User: The target is a CsbD family protein from Mycolicibacterium, possibly a single domain of it, and the binder is a nanobody.

Target sequence: MSVTSGPINLVKSVLDLGVGVVKQILGVVLGNEKLEEQGKAQQDKAEAEKDVAKKEAEAEAARAEAKTQEARQKAAEKS

Starting design: QVQLVESGGGSVQAGGSLRLSCAASGYLSDISAIGWFRQAPGKEREGVAALDILEGEPYYADSVKGRFTVSLDNAKNTVYLQMNSLKPEDTALYYCAAFRVTFDPGGGPPVTWYWGQGTQVTVSA

A model of the two together, with the target as the first chain:
Amino acid sequence: MSVTSGPINLVKSVLDLGVGVVKQILGVVLGNEKLEEQGKAQQDKAEAEKDVAKKEAEAEAARAEAKTQEARQKAAEKS
Amino acid sequence: QVQLVESGGGSVQAGGSLRLSCAASGYLSDISAIGWFRQAPGKEREGVAALDILEGEPYYADSVKGRFTVSLDNAKNTVYLQMNSLKPEDTALYYCAAFRVTFDPGGGPPVTWYWGQGTQVTVSA
Repeated sequence: MSVTSGPINLVKSVLDLGVGVVKQILGVVLGNEKLEEQGKAQQDKAEAEKDVAKKEAEAEAARAEAKTQEARQKAAEKS
Repeated sequence: QVQLVESGGGSVQAGGSLRLSCAASGYLSDISAIGWFRQAPGKEREGVAALDILEGEPYYADSVKGRFTVSLDNAKNTVYLQMNSLKPEDTALYYCAAFRVTFDPGGGPPVTWYWGQGTQVTVSA
């Protein structure tokens, strides 16, 4: 069993953001403050999830860069 | 393009029931929510009931909760508003409305609304 991460998490985050916007709009047009707040909270959660995914991607890029610099250092040591 | 056509309006005595229909046609695949608004003479248009298509949840204004039920028939692309225990205060022009939430990089608004022509509901005391 494997769980596909990254792209699936990003798609889920975009869908959660869309649902949050829909709830906020419905809360406003129906005069339902509770629904409006739920929609706003869902948008904030989706934004936080996006920030986590972005930081994870940045960490992966940093690890790849560190690996590249290590290879360059080793190549220079052979000379 | 989305078109919404309401039907089922009419006159009824207080305490009676009516069922409104909203037939939807056109490009429907990305509609985010659909529901009902009403406007009484001299008043602002107000939301009555709506269905969140993404999660399938109905929501209602407090003034109609427990009396009105919104539902969807996917096979017919038709949304219904069952109105029970009608009061003279429910007298209004009822509009079907839908919106689509889009994230268009072309700079257009993120929400697009579609409206029907309205159907009159009159509740006699």

How does the design sit?

Expert: All structures and outcomes here come from computation, with no experiment to confirm them. Numbering is sequential along each chain, not by an antibody scheme.

The nanobody covers a greasy helical face. From CDR3, F103 meets target L17, V101 meets V21, V111 and W113 meet I25, and F99 spans V22, I25 and L26. CDR1's A33 touches target L26. In CDR2, Y59 lies against target L26 and L35, L54 and E55 touch V19, and E55 forms a salt bridge with K23. Framework F37 rests on target V29, which shares a backbone hydrogen bond with the binder's G47.

User: What happens with A50→R, D52→T and E55→P in CDR2?

Expert: A50 grazes target L26, D52 grazes V22, K23 and L26, and E55 holds the salt bridge. The candidate ranks far lower, with no reliable placement. Proline cannot pair with lysine and arginine may crowd the site, but neither effect is isolated.

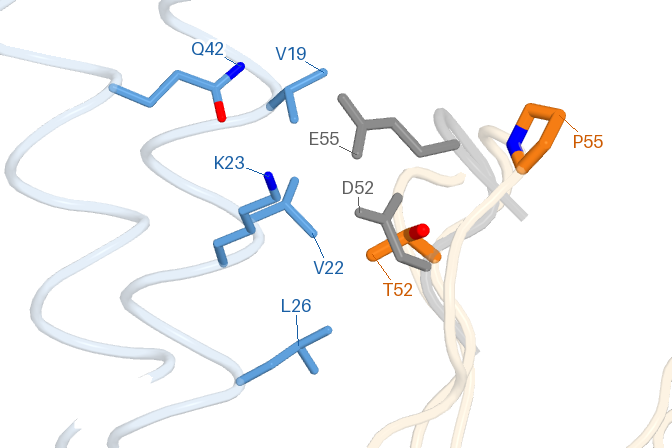
E55→P and D52→T are overlaid on the earlier pose near target V19, V22, K23 and L26, with old side chains gray, new ones orange and target residues blue. The close-ups each come from a single predicted structure, whose polar contacts are dashed; the text follows the consensus of the predictions, so the two can differ.

User: And A33→G, L54→W and F103→Y?

Expert: The original residues touch target L26, V19 and L17, respectively. The set is predicted to be damaging. Its pose is too uncertain to show whether a lost methyl group, added bulk or a new hydroxyl matters.

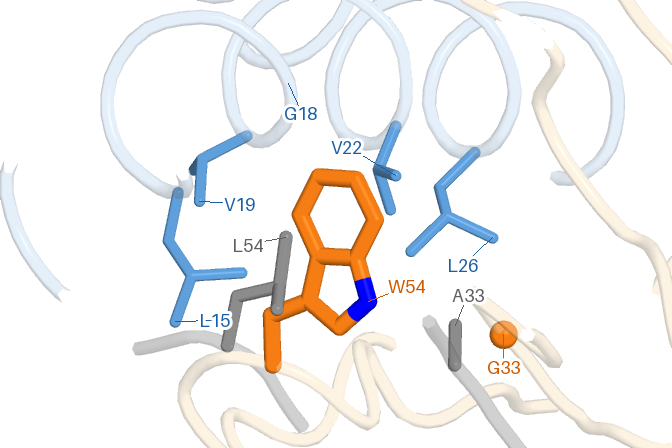
L54→W and A33→G appear with target V19, V22 and L26.

User: What about R100→E and G107→F in CDR3?

Expert: Neither position keeps in touch with the target. The pair is predicted to be tolerated, leaving the ranking about level. The replacements also stay clear, which probably explains it.

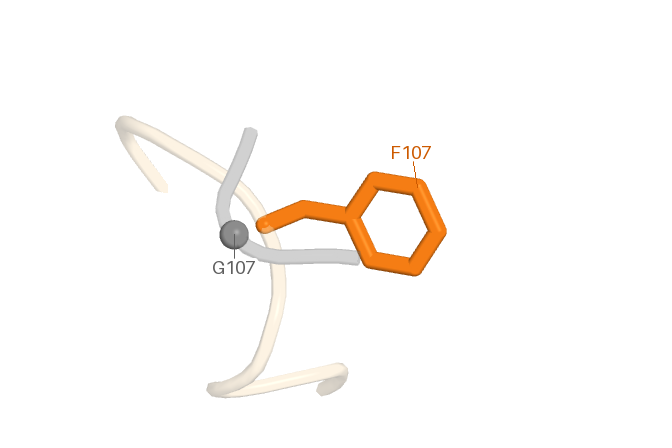
G107→F is shown with no target residue close enough to draw.

User: Suppose G107→F comes with G56→D and E57→A in CDR2?

Expert: All are outside the interface. This candidate ranks higher and becomes the best design so far, carrying all three forward. The new side chains make no lasting contact, but binder D52 now settles against target L26. An indirect adjustment of CDR2 is plausible.

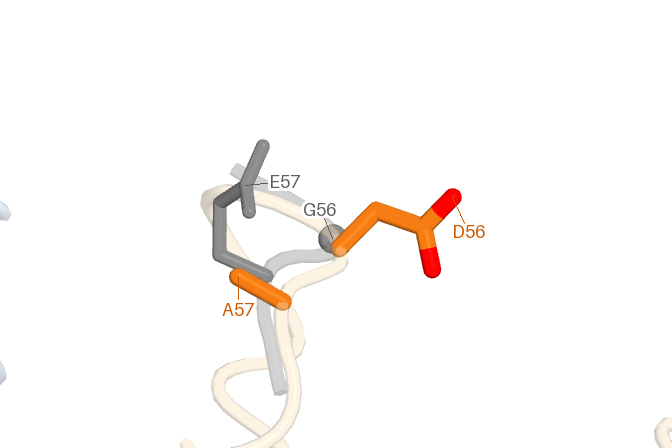
G56→D and E57→A are shown without any nearby target residue.

User: How do R100→E and F103→I fare?

Expert: R100 is off the interface, while F103 now lies over target G18. The ranking hardly moves, so neither is kept. I103 reaches target V14, L17 and G18, apparently trading one workable hydrophobic fit for another.

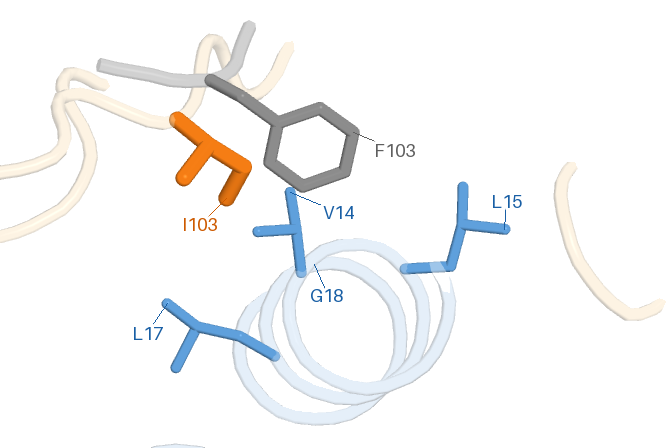
F103→I sits beside target V14, L17 and G18.

User: And F103→I with S29→G in CDR1 and P58→A in CDR2?

Expert: Only F103 has a partner, target G18. These substitutions are predicted to be tolerated, without a gain. I103 meets target V14, and the other positions remain uninvolved.

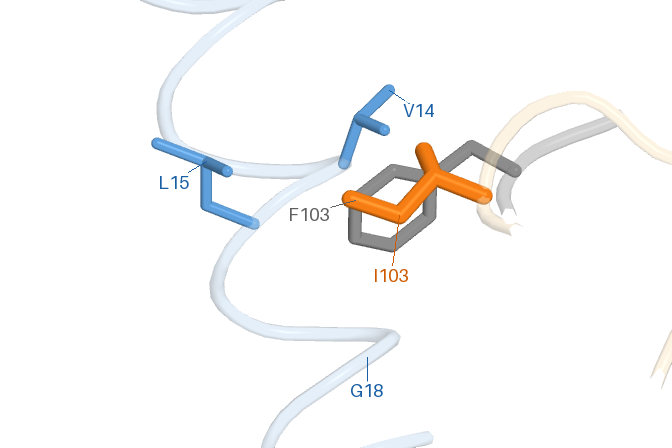
F103→I is drawn with target V14, L15 and G18.

User: What if P58→A and F103→I accompany P105→S?

Expert: Neither proline contacts the target, and F103 covers target G18. The outcome is essentially unchanged. I103 touches target V14 and G18, and S105 makes a hydrogen bond involving backbone with target K50. An exposed bond may add little, since water competes for it.

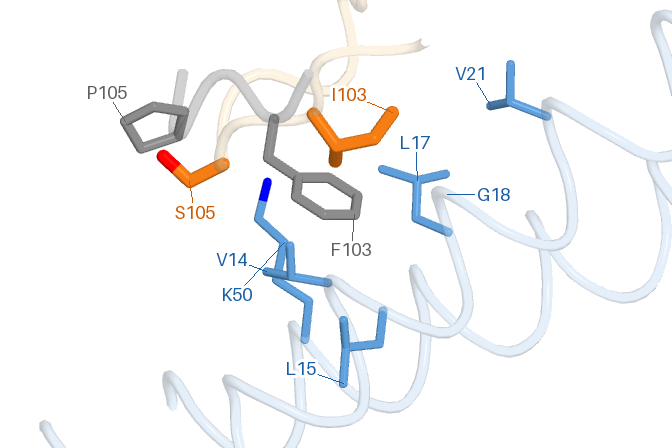
F103→I and P105→S appear near target V14, G18 and K50.

User: What do A33→N, D52→F and L54→I do?

Expert: A33 and D52 rest against target L26, and L54 against V19 and V22. The candidate ranks lower. N33 keeps target L26 and F52 spreads across V19, V22, K23 and L26, but I54 disengages and binder E55 leaves target V19. The ring may be displacing its neighbours.

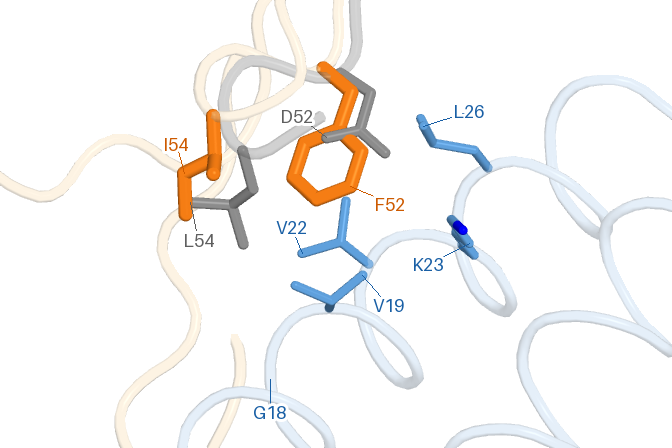
D52→F and L54→I face target V19, V22, K23 and L26.

User: How about S32→R, A33→G and Y59→L?

Expert: S32 brushes target V22, A33 touches L26, and Y59 covers L26 and L35. The combination is predicted to be severely damaging, and no dependable pose emerges. Reshaping both sides of target L26 could spoil the fit.

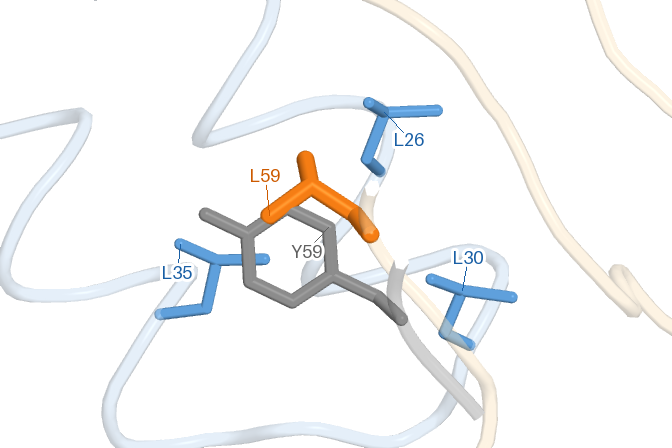
Y59→L is shown with target L26, L30 and L35.

User: What comes of I53→L, F103→I and P110→S?

Expert: I53 in CDR2 and P110 in CDR3 lack regular partners, while F103 sits at target G18. The set is predicted to be advantageous, and all three enter the best design so far. I103 contacts target V14, L17 and G18, while L53 and S110 stay clear. Since F103→I brings no gain in its other combinations, these companions may help through loop shape.

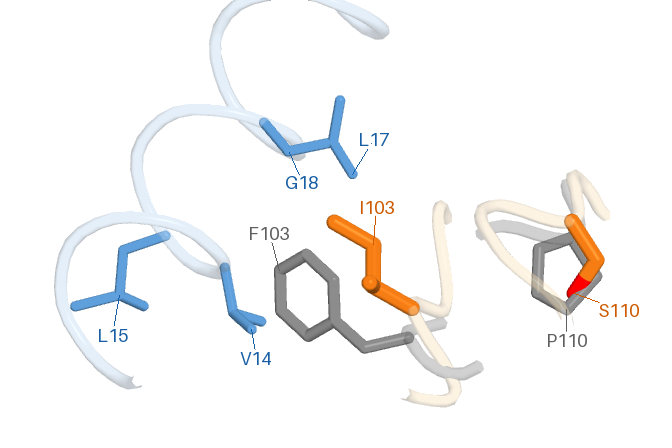
F103→I and P110→S are shown, along with target V14, L17 and G18.

User: And Y59→M, I103→M and W113→Y?

Expert: Y59 meets target L26 and L35, I103 meets V14, L17 and G18, and W113 meets I25. This ranks far lower, without a trustworthy pose. Flexible methionines and a smaller ring may fit less snugly, though the cause is unresolved.

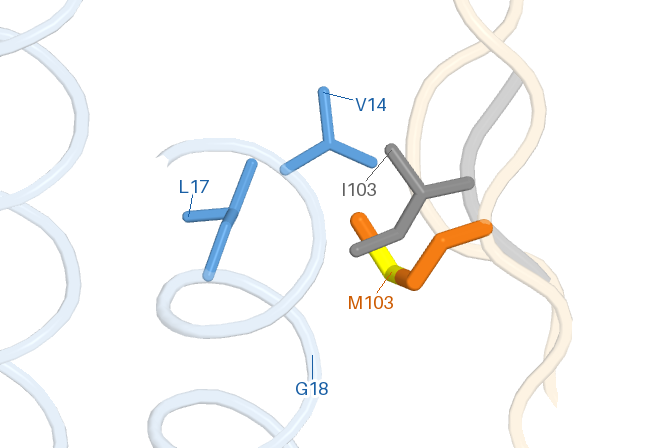
I103→M appears beside target V14, L17 and G18.

User: What about R100→E with G108→R?

Expert: Both CDR3 positions are away from the target. The candidate ranks higher, making it the best design so far, with both retained. Neither replacement makes direct contact, but binder F107 now lies against target S13, V14 and L17. The pair may reposition the loop; R100→E gives no gain with its earlier partners.

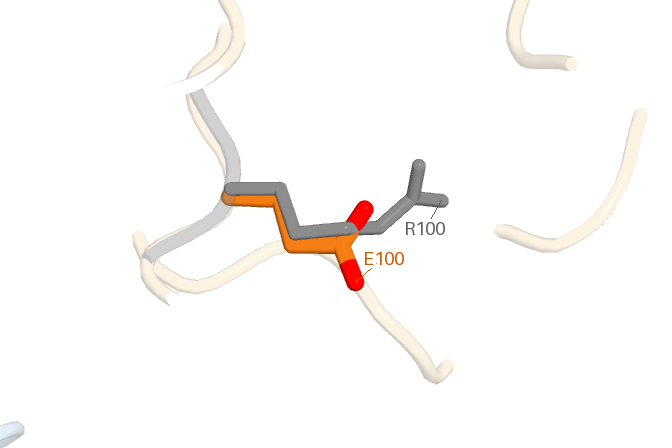
R100→E is shown with no target residue in drawing range.

User: How do F99→G and I103→L turn out?

Expert: F99 spans target V22, I25 and L26, and I103 touches V14 and L17. A large drop in rank follows. G99 loses contact and the pose shifts, putting L103 at target V11 and V14. Binder A33 and D52 leave target L26. New contacts, A50 with target L26, D52 with K23 and Y59 with Q38, do not compensate. Removing the central ring probably leaves a cavity.

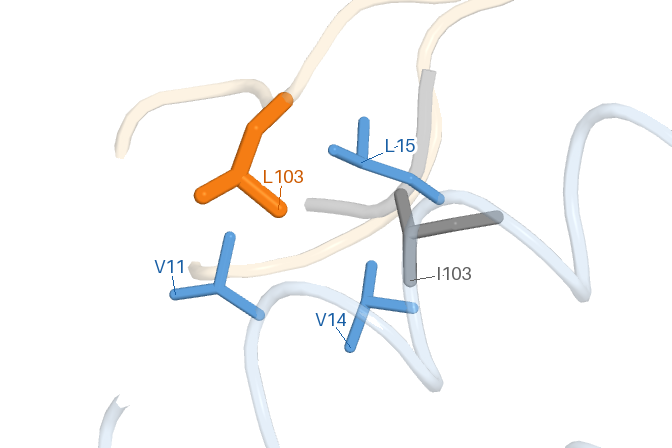
I103→L is shown near target V11, V14 and L15, with the old binder overlaid on the new pose.

User: And A33→I, L54→V and V111→L?

Expert: A33 contacts target L26, L54 contacts V19 and V22, and V111 contacts I25. These are predicted to be heavily damaging. I33 reaches target V22, I25 and L26, while binder F99 loses V22 and L26 and binder D52 loses V22, suggesting crowding. V54 and L111 only skim the target, though F107 gains target L10.

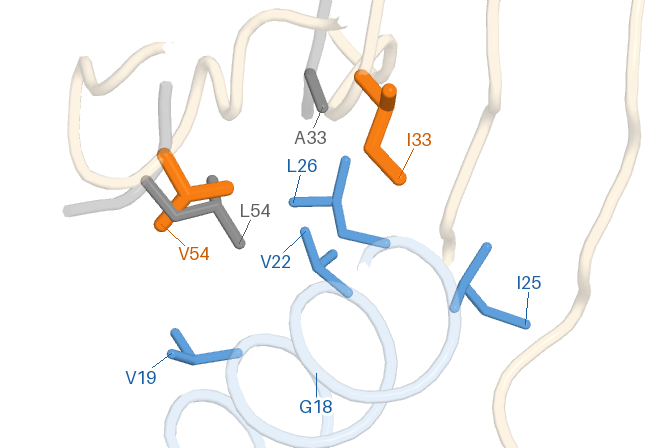
A33→I and L54→V appear with target V19, V22, I25 and L26.

User: What happens with L54→G, E55→D and Y59→D?

Expert: L54 covers target V19 and V22, E55 touches V19 and pairs with K23, and Y59 meets L26 and L35. The set is predicted to be tolerated, with no gain, and is not kept. G54 loses contact, but D55 preserves the salt bridge, and D52 leaves target V22 to join it. D59 touches target L30 and hydrogen-bonds to N32, while binder S32 meets target V22. These contacts may offset the lost hydrophobic surface.

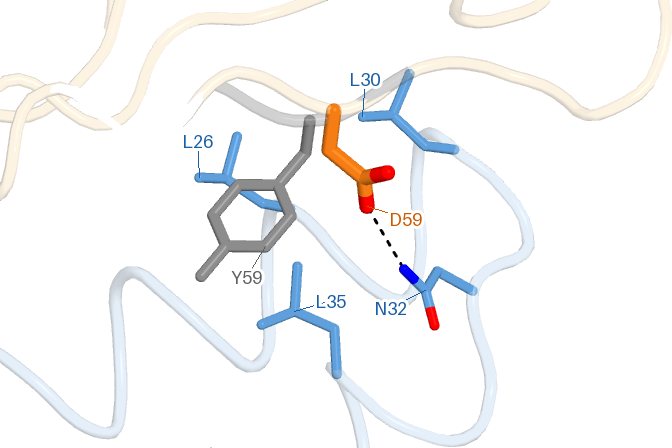
Y59→D is drawn among target L26, L30, N32 and L35.

User: How about F107→Y and P109→F?

Expert: F107 nestles among target S13, V14, L17, A46, E47 and K50, and P109 touches V21. The candidate ranks lower. F109 retains target V21, while Y107 hydrogen-bonds to target S13 and the A46 backbone but loses V14 and E47. Burying a hydroxyl may cost more than it returns, or losing proline may loosen the loop.

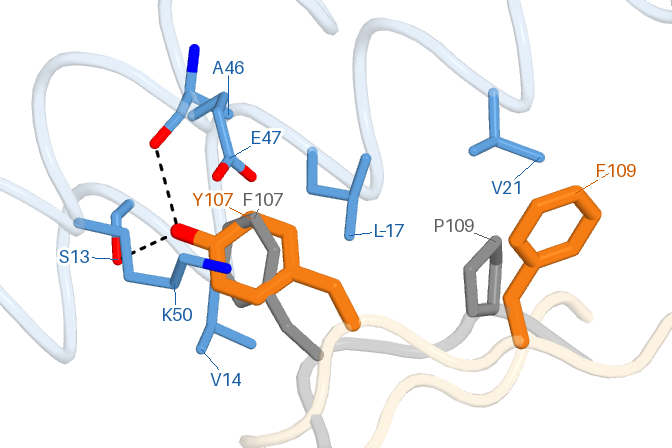
F107→Y and P109→F appear with target S13, L17, V21, A46 and K50.

User: And F99→W, V101→Y and P109→L?

Expert: F99 lies on target V22, I25 and L26, V101 on V21 and V22, and P109 on V21. The result ranks much lower, and its placement is uncertain. Enlarging all three plausibly overfills the space against the helix.

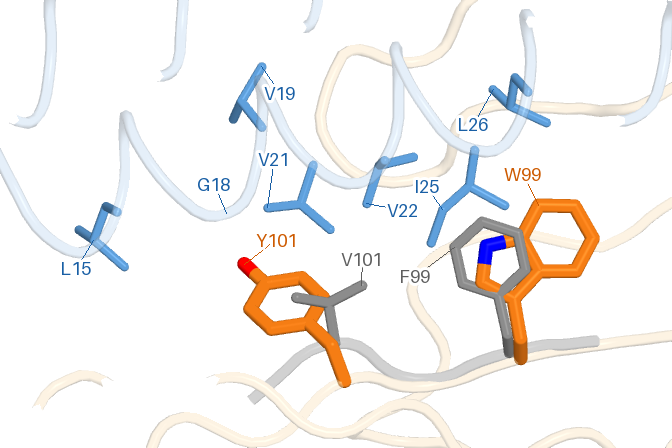
V101→Y and F99→W are shown by target V21, V22, I25 and L26.

User: What do L54→Y and V111→Q change?

Expert: L54 touches target V19 and V22, and V111 touches I25. The ranking stays about even, so neither is adopted. Y54 keeps those partners and adds target G18, and Q111 retains I25, though binder D52 loses target V22. Both positions seem to have room for alternatives.

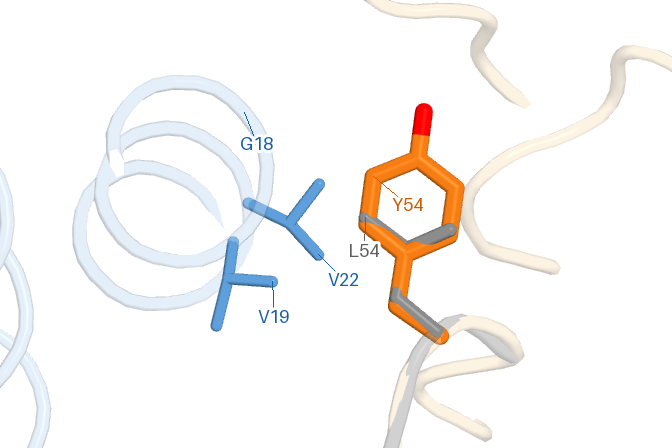
L54→Y lies alongside target G18, V19 and V22.

User: What about A33→W and E55→W?

Expert: A33 meets target L26, and E55 touches V19 and bridges to K23. The pair is predicted to be strongly damaging. W33 still contacts target L26, but W55 merely grazes V19 and cannot form the salt bridge. Binder D52 and L54 also lose contacts, suggesting that the bulk pushes CDR2 away.

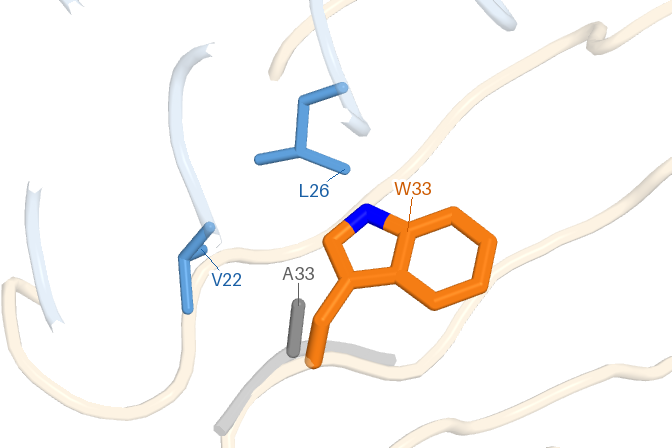
A33→W is shown with target V22 and L26.

User: Which design is best overall?

Expert: It is the candidate that adds R100→E and G108→R to I53→L, G56→D, E57→A, F103→I, G107→F and P110→S. It ranks far higher than the start, with a moderately confident predicted interface.

Final design: QVQLVESGGGSVQAGGSLRLSCAASGYLSDISAIGWFRQAPGKEREGVAALDLLEDAPYYADSVKGRFTVSLDNAKNTVYLQMNSLKPEDTALYYCAAFEVTIDPGFRPSVTWYWGQGTQVTVSA

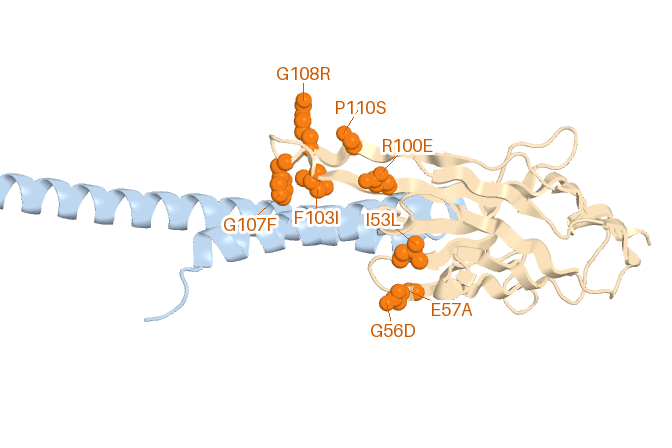
The whole final complex shows the target pale blue, the binder pale orange and the side chains that differ from the start as orange spheres.

User: What does this target want from a binder?

Expert: The predictions favor closely fitted hydrophobic side chains along the target helix from V14 to V29. On the binder, that means F99 and a small A33 around target L26, compact V101 and P109 at target V21, W113 at target I25, and F37 and the G47 backbone at target V29. I103 and a nonpolar ring at 107 extend the cover to target V14 and L17, apparently helped by loop residues that never touch the target.

They also favor an acidic residue at binder position 55, facing target K23, while positions 54, 59 and 111 accept some variety. They disfavor combinations that resize 33 or 99, remove the acid at 55, or crowd the helix, although substitutions made together leave each one's share uncertain.